Mutating a nanobody against a Bacteroidaceae peptidase-domain protein

The target was a peptidase S24/S26A/S26B/S26C domain-containing protein from Bacteroidaceae, or possibly one domain of it: MLRIFSLHLWPEVSQHERMNKKIIPNEILFSEIRKIIASGKEAVFRVKGRSMLPFLKGDCDCVRLGPPTDIQVGDILLFESTPGHFILHRLVAIEGEIFVFMGDGNCYGREKCQRSHIIGKVNAVIRENGKEVDCNSASERWKARIWRWLLPVRRYLLAIRRRLYE

The starting binder was a nanobody of 122 residues: QVQLVESGGGLVQPGGSLRLSCAASGFTISNSYMGWYRQAPGKQRELVARFNGDGGTYYADSVKGRFTISGDNAKNTVYLQMNSLKPEDTAVYYCNALTYSPRFPGILESYWGQGTQVTVSS

This is the structural model for those sequences.
Amino acid sequence: MLRIFSLHLWPEVSQHERMNKKIIPNEILFSEIRKIIASGKEAVFRVKGRSMLPFLKGDCDCVRLGPPTDIQVGDILLFESTPGHFILHRLVAIEGEIFVFMGDGNCYGREKCQRSHIIGKVNAVIRENGKEVDCNSASERWKARIWRWLLPVRRYLLAIRRRLYE
Amino acid sequence: QVQLVESGGGLVQPGGSLRLSCAASGFTISNSYMGWYRQAPGKQRELVARFNGDGGTYYADSVKGRFTISGDNAKNTVYLQMNSLKPEDTAVYYCNALTYSPRFPGILESYWGQGTQVTVSS
Repeated sequence: MLRIFSLHLWPEVSQHERMNKKIIPNEILFSEIRKIIASGKEAVFRVKGRSMLPFLKGDCDCVRLGPPTDIQVGDILLFESTPGHFILHRLVAIEGEIFVFMGDGNCYGREKCQRSHIIGKVNAVIRENGKEVDCNSASERWKARIWRWLLPVRRYLLAIRRRLYE
Repeated sequence: QVQLVESGGGLVQPGGSLRLSCAASGFTISNSYMGWYRQAPGKQRELVARFNGDGGTYYADSVKGRFTISGDNAKNTVYLQMNSLKPEDTAVYYCNALTYSPRFPGILESYWGQGTQVTVSS
């Protein structure tokens, strides 16, 4: 009989909960993620925040992050926007050598970085029930494209979702 | 270091059964999230079955009721019992483990086996 620890699928530890107390610096945490990815492996971790709604539910979903190969518009990437600042957002444009990002849950603002600052690419989302959503599937890529086309009305769509969500 | 070795694949007729094994070393399966994936030629790798963090299991709709994931902690081995096999089950089957990162328990490292071929045909 297989015993599985009641280890949550998102093995987040309390180091993030103490906003006004000492916590592990993001640079150290994402330095380890960078090492895992550089070795050709995938890293799985729980996402935080609301900036990737509706596609990623912070505190609920985990991402399977792999090496940043075959990057294309519509991918969700982990990148270092400025030293020590790490963002997981959707690639919305490539302008020459500059990669342009926007959170799915944001209505304004963009982030930009060079290719060398991209750490990893999200290959899949792991829901709380264990279901895995392939981010490279045709259906998921079409959903993401439609959401980007809806940018002019996105703020209203997100507001409606917020009221229904609670 | 961490290794996953699949076995039990082969050629089987439609309606037949196979049991795949995934022997793990370098970690204990009781401290990991074990799963089975498959990849047919020209298709993306898809999740077939996985132990969830809450002690339950997830099965893809295409295999629900026909496949059963199980494990043996004493042998550090995970199994996939595949019954009522269909030609569309033909694929390379991969074992996957999500294990604790030794330095940062908030990160799981993903490990893959080499795969074992399952072919369902007359």

The site included a helical stretch of the target around Leu29, Glu32 and Ile36, a strand through Glu42 and Val44, and another through Gly130 and Glu132. The nanobody's CDR3 loop lay against the helix and the first strand, while CDR2 and framework residues met the second. Numbering is sequential along each chain and follows no antibody scheme.

Every structure and outcome here was computed, so each reflects a prediction about the interface and none a measurement. Each trial mutated the best nanobody so far, called the template, and was compared with it.

Trial 1, Leu98Phe/Ile107Asn, ranked worse. The nanobody's Leu98 had touched the target's Val44, and its Ile107 the target's Leu29, Glu32 and Ile33. The mutant bound in a different orientation, with the phenylalanine against target Ile24, Pro25 and Ile28, and the asparagine hydrogen-bonded to target His8 and Glu17. A polar residue may have suited the mostly hydrophobic helix face poorly.

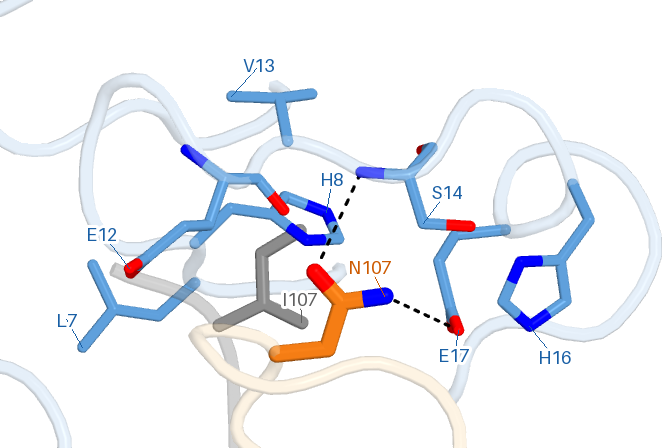
Ile107Asn near target His8 and Glu17, with the old binder laid onto the new pose; the old side chain is gray, the new one orange and target residues blue. The close-ups each come from a single predicted structure, whose polar contacts are dashed; the text follows the consensus of the predictions, so the two can differ.

Trial 2, Pro105Phe/Leu108Val, gave a large predicted loss. The proline had only grazed the target's Pro11, whereas the leucine had rested on the target's Val44 and paired with its backbone. The mutant could not be placed reliably, leaving no new contacts to interpret.

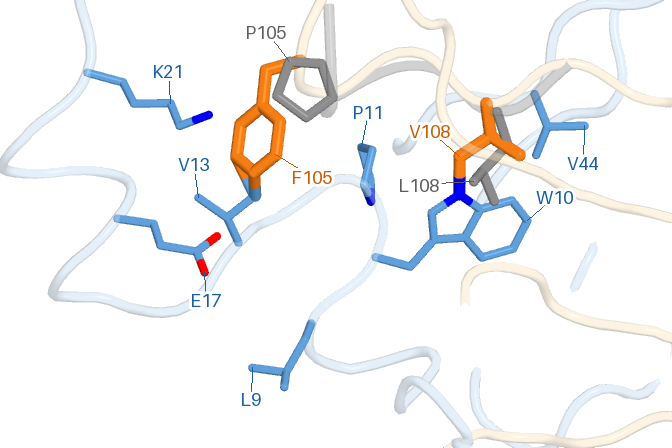
Pro105Phe/Leu108Val, with target Pro11 and Val44.

In trial 3, Asn96Trp/Ser110Lys, predicted affinity fell sharply. The asparagine had made no consistent contact, while the serine had bonded backbone to backbone with the target's Glu42. Lysine can form a salt bridge with glutamate, yet no convincing complex emerged.

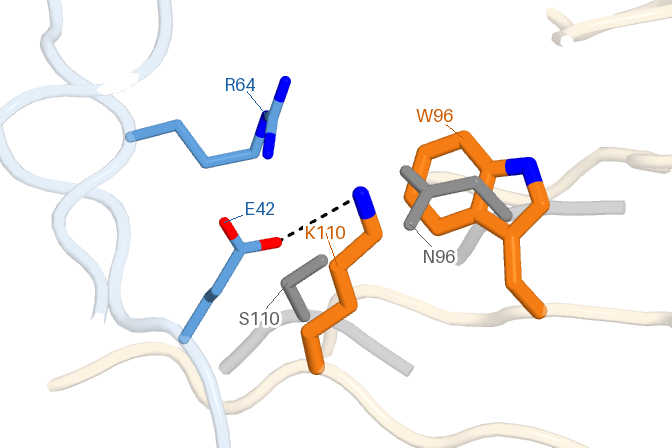
Asn96Trp/Ser110Lys, with target Glu42 and Arg64.

Trial 4, Leu98Ile/Ser110Thr, had a negative predicted effect. The isoleucine still touched target Val44, and the threonine kept target Glu42 while also reaching Arg64. However, the nanobody shifted, its Tyr33 losing packing against target Leu7 and its Tyr111 a hydrogen bond to target Lys41. Even conservative substitutions can disturb contacts elsewhere.

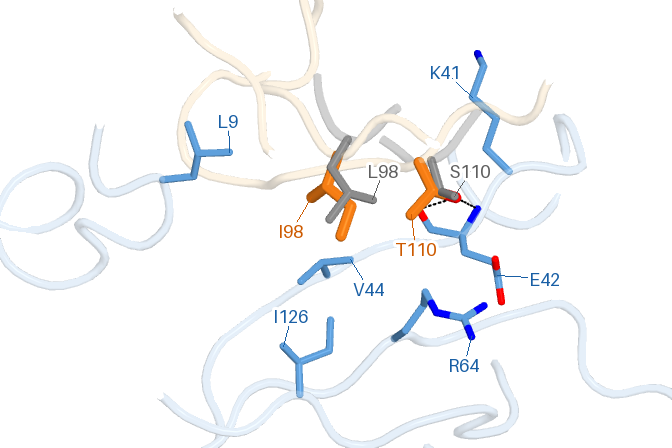
Leu98Ile/Ser110Thr, with target Glu42, Val44 and Arg64.

Trial 5, Tyr33Leu/Ile107Tyr, was predicted to destabilize the complex greatly. The nanobody's Tyr33 had hydrogen-bonded to the target backbone at Leu7, His8 and Leu9, which a leucine side chain cannot do. Its Ile107, on the target helix, gave way to a bulkier ring. With the binding mode now uncertain, either could have been responsible.

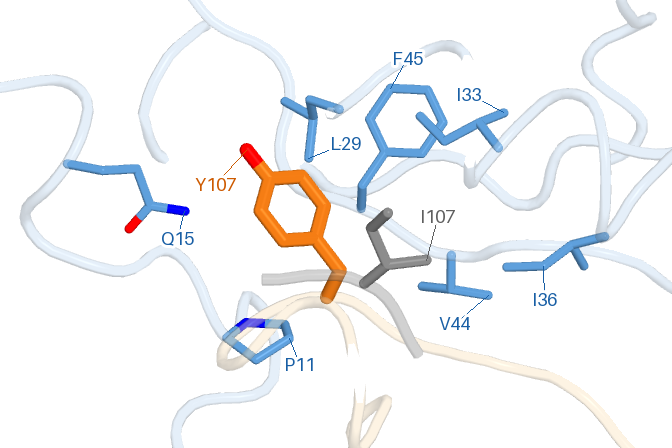
Ile107Tyr laid onto the earlier pose, with target Leu29, Ile33 and Ile36.

Trial 6, Asn31Asp/Asn52Gly, produced a predicted loss. The aspartate lost a faint contact with the target's Phe5, and the nanobody moved. Its Asn52 had hydrogen-bonded to the backbone of target Asn129, whereas glycine only brushed that residue and Gly130, which may account for some of the cost.

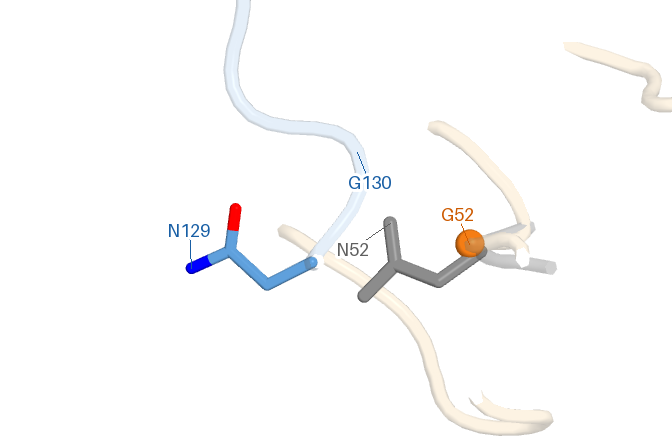
Asn52Gly near target Asn129 and Gly130, with the old binder laid onto the new pose.

Trial 7, Asn96Trp/Ser110Trp, ranked far worse. No dependable arrangement was found. Tryptophan may have crowded the backbone pairing that serine made with the target's Glu42, although Asn96Trp, shared with trial 3, could explain both results.

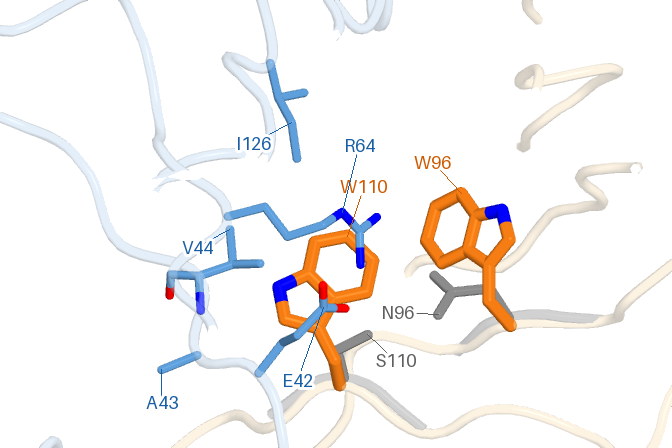
Asn96Trp/Ser110Trp laid onto the earlier pose, with target Glu42, Val44 and Arg64.

For trial 8, Tyr58Ala/Leu98Phe, the predicted effect was strongly negative. Alanine removed a ring that had lain against the target's Gly130 and Lys131, and phenylalanine enlarged the side chain facing its Val44. The mutant's placement was too uncertain to show what replaced those contacts.

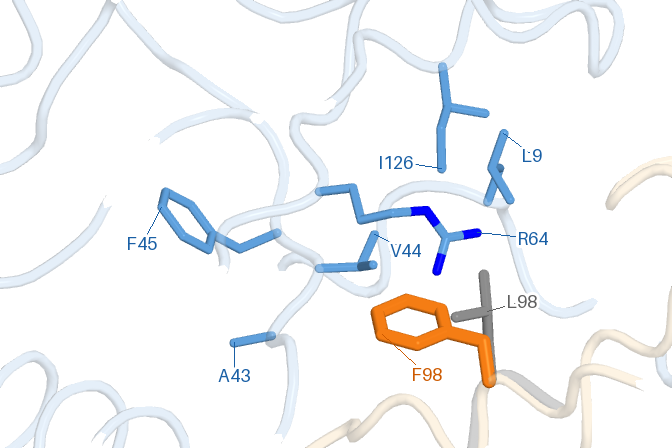
Leu98Phe laid onto the earlier pose, with target Val44, Arg64 and Ile126.

Trial 9, Leu108Ile, brought a steep fall in predicted affinity. The leucine had made both side-chain and backbone contact with the target's Val44, and its isomer yielded no reliable complex. Isoleucine branches next to the backbone, as did the valine in trial 2, and that shape may have hindered the close pairing.

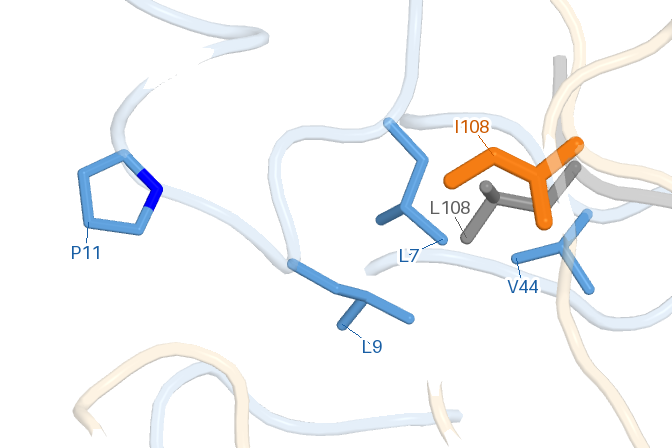
Leu108Ile, with target Leu7, Leu9, Pro11 and Val44.

Trial 10, Arg103Tyr/Phe104Leu, was predicted to stabilize the complex. Tyrosine kept the arginine's contact with target Glu32 without placing a positive charge beside target Lys35. Leucine retained target Leu29 and Glu32 but gave up Ile24 and Ile28. Elsewhere, the nanobody's Arg50 gained a salt bridge to target Glu132, a hydrogen bond to the Gly130 backbone and contact with Trp10. Relief of charge repulsion is a plausible reason, though neither mutation was tested alone. Both entered the template.

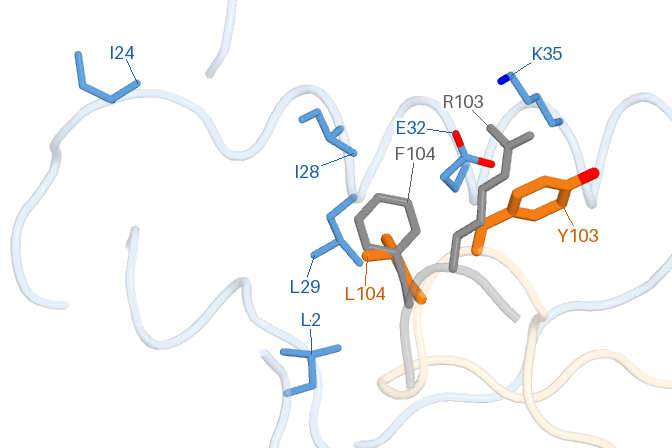
Arg103Tyr/Phe104Leu, with target Leu29, Glu32 and Lys35.

Trial 11, Tyr58Asn, ranked far worse than this new template. Asparagine touched the target's Gly130 and hydrogen-bonded to its backbone, but no longer reached Lys131. The nanobody shifted, gaining a hydrogen bond to target Asn136 while losing those to Leu9 and Arg64 and some packing against Glu132. The tyrosine's broad ring apparently helped hold it in position.

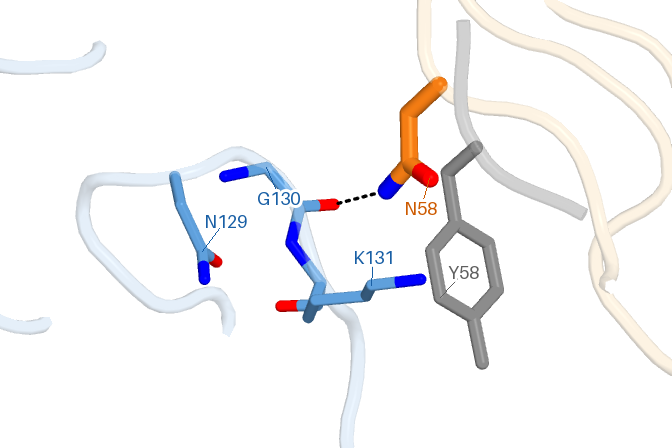
Tyr58Asn, with target Asn129, Gly130 and Lys131.

Trial 12, Asn52Asp/Tyr58Arg, led to a large predicted loss. Charged residues replaced the neutral ones that had met the target from Asn129 to Lys131. No trustworthy structure resulted, though the outcome again fitted a need for the tyrosine.

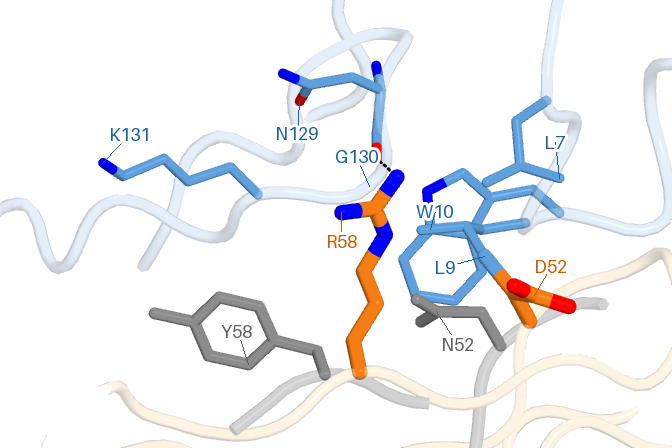
Asn52Asp/Tyr58Arg, with target Asn129, Gly130 and Lys131.

With trial 13, Arg50Asn/Tyr58Trp, predicted affinity fell a long way. Asparagine could not reproduce the arginine's salt bridge to the target's Glu132, and the binding mode was unresolved. Tryptophan preserved an aromatic ring, but this pair could not show whether it would be tolerated alone.

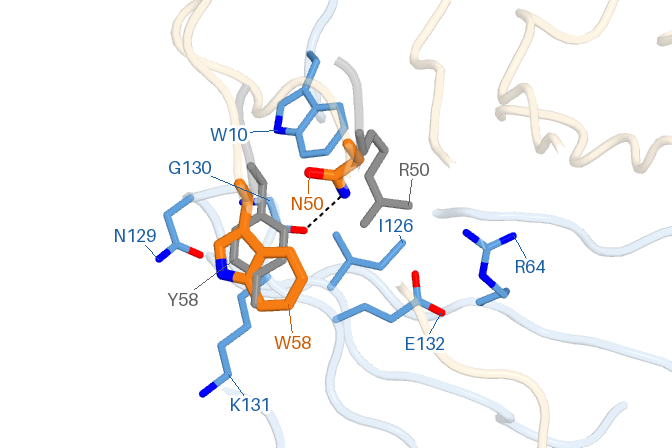
Arg50Asn/Tyr58Trp, with target Trp10, Gly130, Lys131 and Glu132.

Trial 14, Leu104Ile, left predicted affinity about unchanged. The side chain stayed on the target's Glu32 and exchanged Leu29 for Ile24. This patch seemed more forgiving of shape than the strand in trial 9. The template kept its leucine.

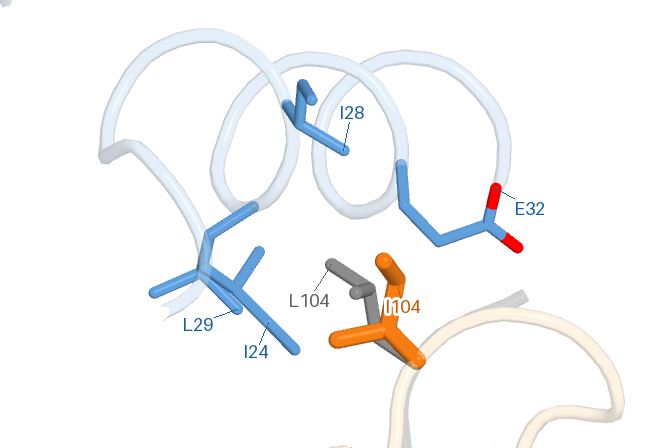
Leu104Ile near target Ile24, Leu29 and Glu32, with the old binder laid onto the new pose.

Trial 15, Leu98Ile/Tyr100Trp, was predicted to destabilize the complex severely. The leucine had touched the target's Trp10 and Val44, while the tyrosine had no lasting partner. The mutant had no well-defined placement, so contacts could not explain the size of the loss.

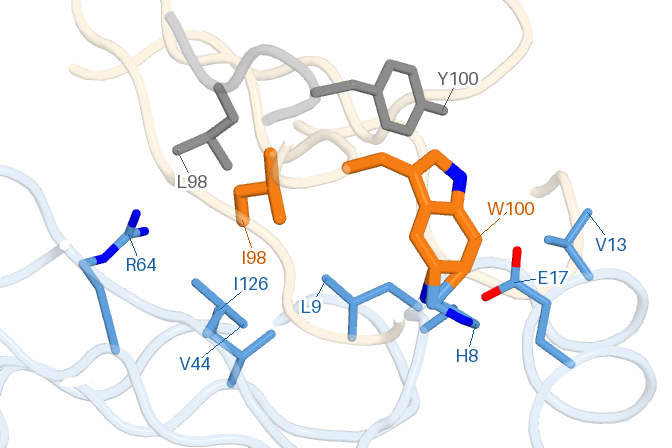
Leu98Ile/Tyr100Trp, with target His8, Leu9 and Val44.

Trial 16, Tyr100Pro/Ser110Ala, ranked about the same and was not kept. Proline, like tyrosine, made no regular contact. Alanine lost the serine's side-chain hydrogen bonds to target Glu42 and Arg64 but preserved the backbone bond to Glu42, suggesting that the hydroxyl was dispensable. Some contacts with target Leu9 and Trp10 also disappeared.

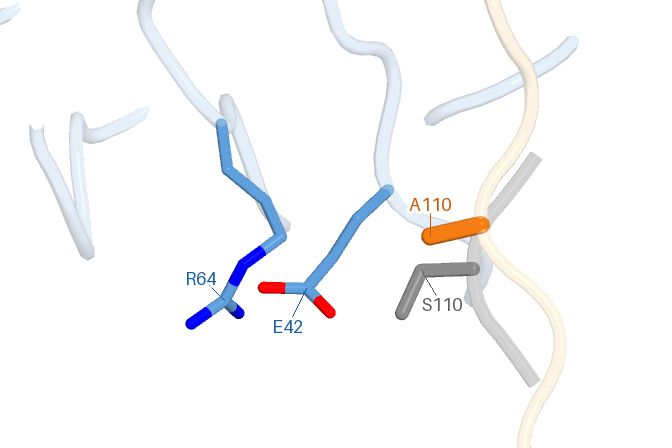
Ser110Ala, with target Glu42 and Arg64.

Trial 17, Ser101Tyr, gave a predicted gain. Serine had scarcely reached the target's Ile36. Tyrosine lay against both Ile36 and Glu32 and hydrogen-bonded to the glutamate, so a ring tipped with a hydroxyl seemed to suit this partly oily, partly charged surface. Although the nanobody's Leu108 lost contact with target Pro11, the mutation joined the template.

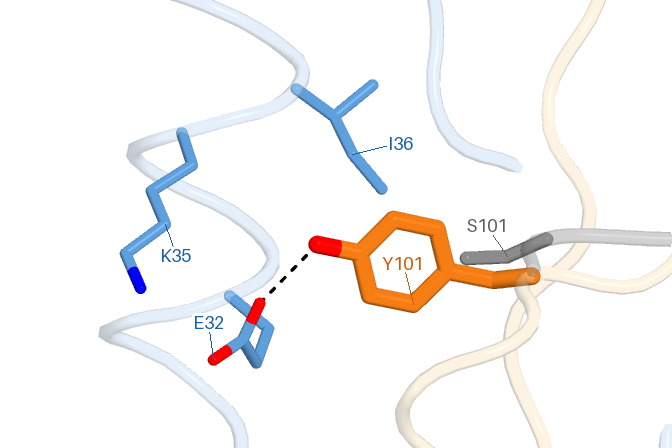
Ser101Tyr, with target Glu32, Lys35 and Ile36.

In trial 18, Phe51Gln/Leu98Tyr, predicted affinity rose. The phenylalanine had only skimmed target Leu9, and glutamine had no stable partner. Where leucine had touched target Trp10 and Val44, tyrosine met Val44, Arg64 and Ile126 and hydrogen-bonded to Arg64 and Glu132. The nanobody shifted, separating its Arg50 from the similarly charged target Arg64 and costing its Ser110 the side-chain hydrogen bonds. The new hydroxyl may explain the contrast with Leu98Phe, but every mutation at this position came with another. Both mutations were kept.

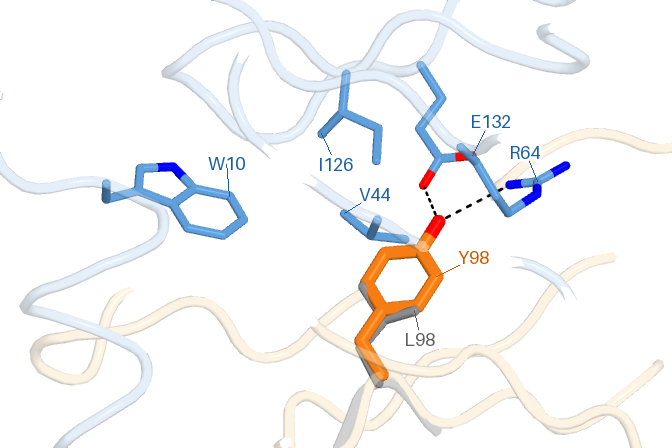
Leu98Tyr, with target Val44, Arg64, Ile126 and Glu132.

The best design overall carried Phe51Gln/Leu98Tyr/Ser101Tyr/Arg103Tyr/Phe104Leu. It ranked far better than the start and had a confidently predicted interface: QVQLVESGGGLVQPGGSLRLSCAASGFTISNSYMGWYRQAPGKQRELVARQNGDGGTYYADSVKGRFTISGDNAKNTVYLQMNSLKPEDTAVYYCNAYTYYPYLPGILESYWGQGTQVTVSS

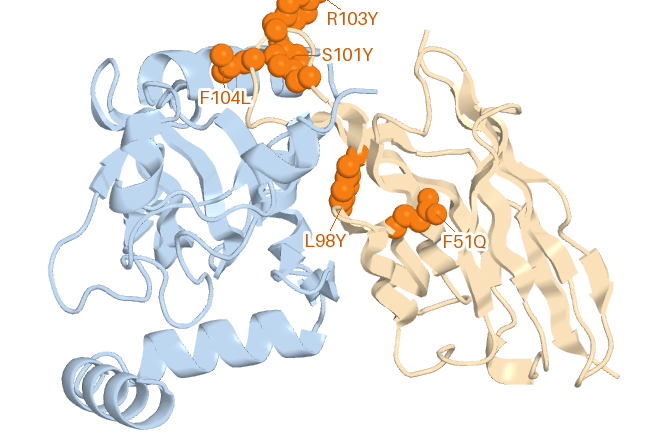
The whole final complex, with the target pale blue, the nanobody pale orange and side chains that differ from the start as orange spheres.

The predictions favor a binder that pairs its backbone at positions 108 and 110 with the target's Val44 and Glu42, using leucine at 108 and a small residue at 110. Along the target helix, they favor hydrophobic binder residues at 104 and 107, tyrosine at 101 to meet target Glu32 and Ile36, and probably an uncharged residue at 103. Around the target's Arg64 and Glu132, they favor polar partners: the binder's Tyr37 and Tyr98 for hydrogen bonds and its Arg50 for a salt bridge to the glutamate. The binder's Tyr58 covers target Gly130 and Lys131, while its Glu109, Tyr111 and Trp112, which were never varied, hold target Lys41 and Glu42.

The clearest things to avoid are isoleucine at binder position 108 and asparagine at 58, each a large predicted loss alone. Bulky residues at 96 and 110, and replacements for the binder's Tyr33, Arg50, Asn52 or Ile107, also look unfavorable, though that evidence comes only from paired mutations.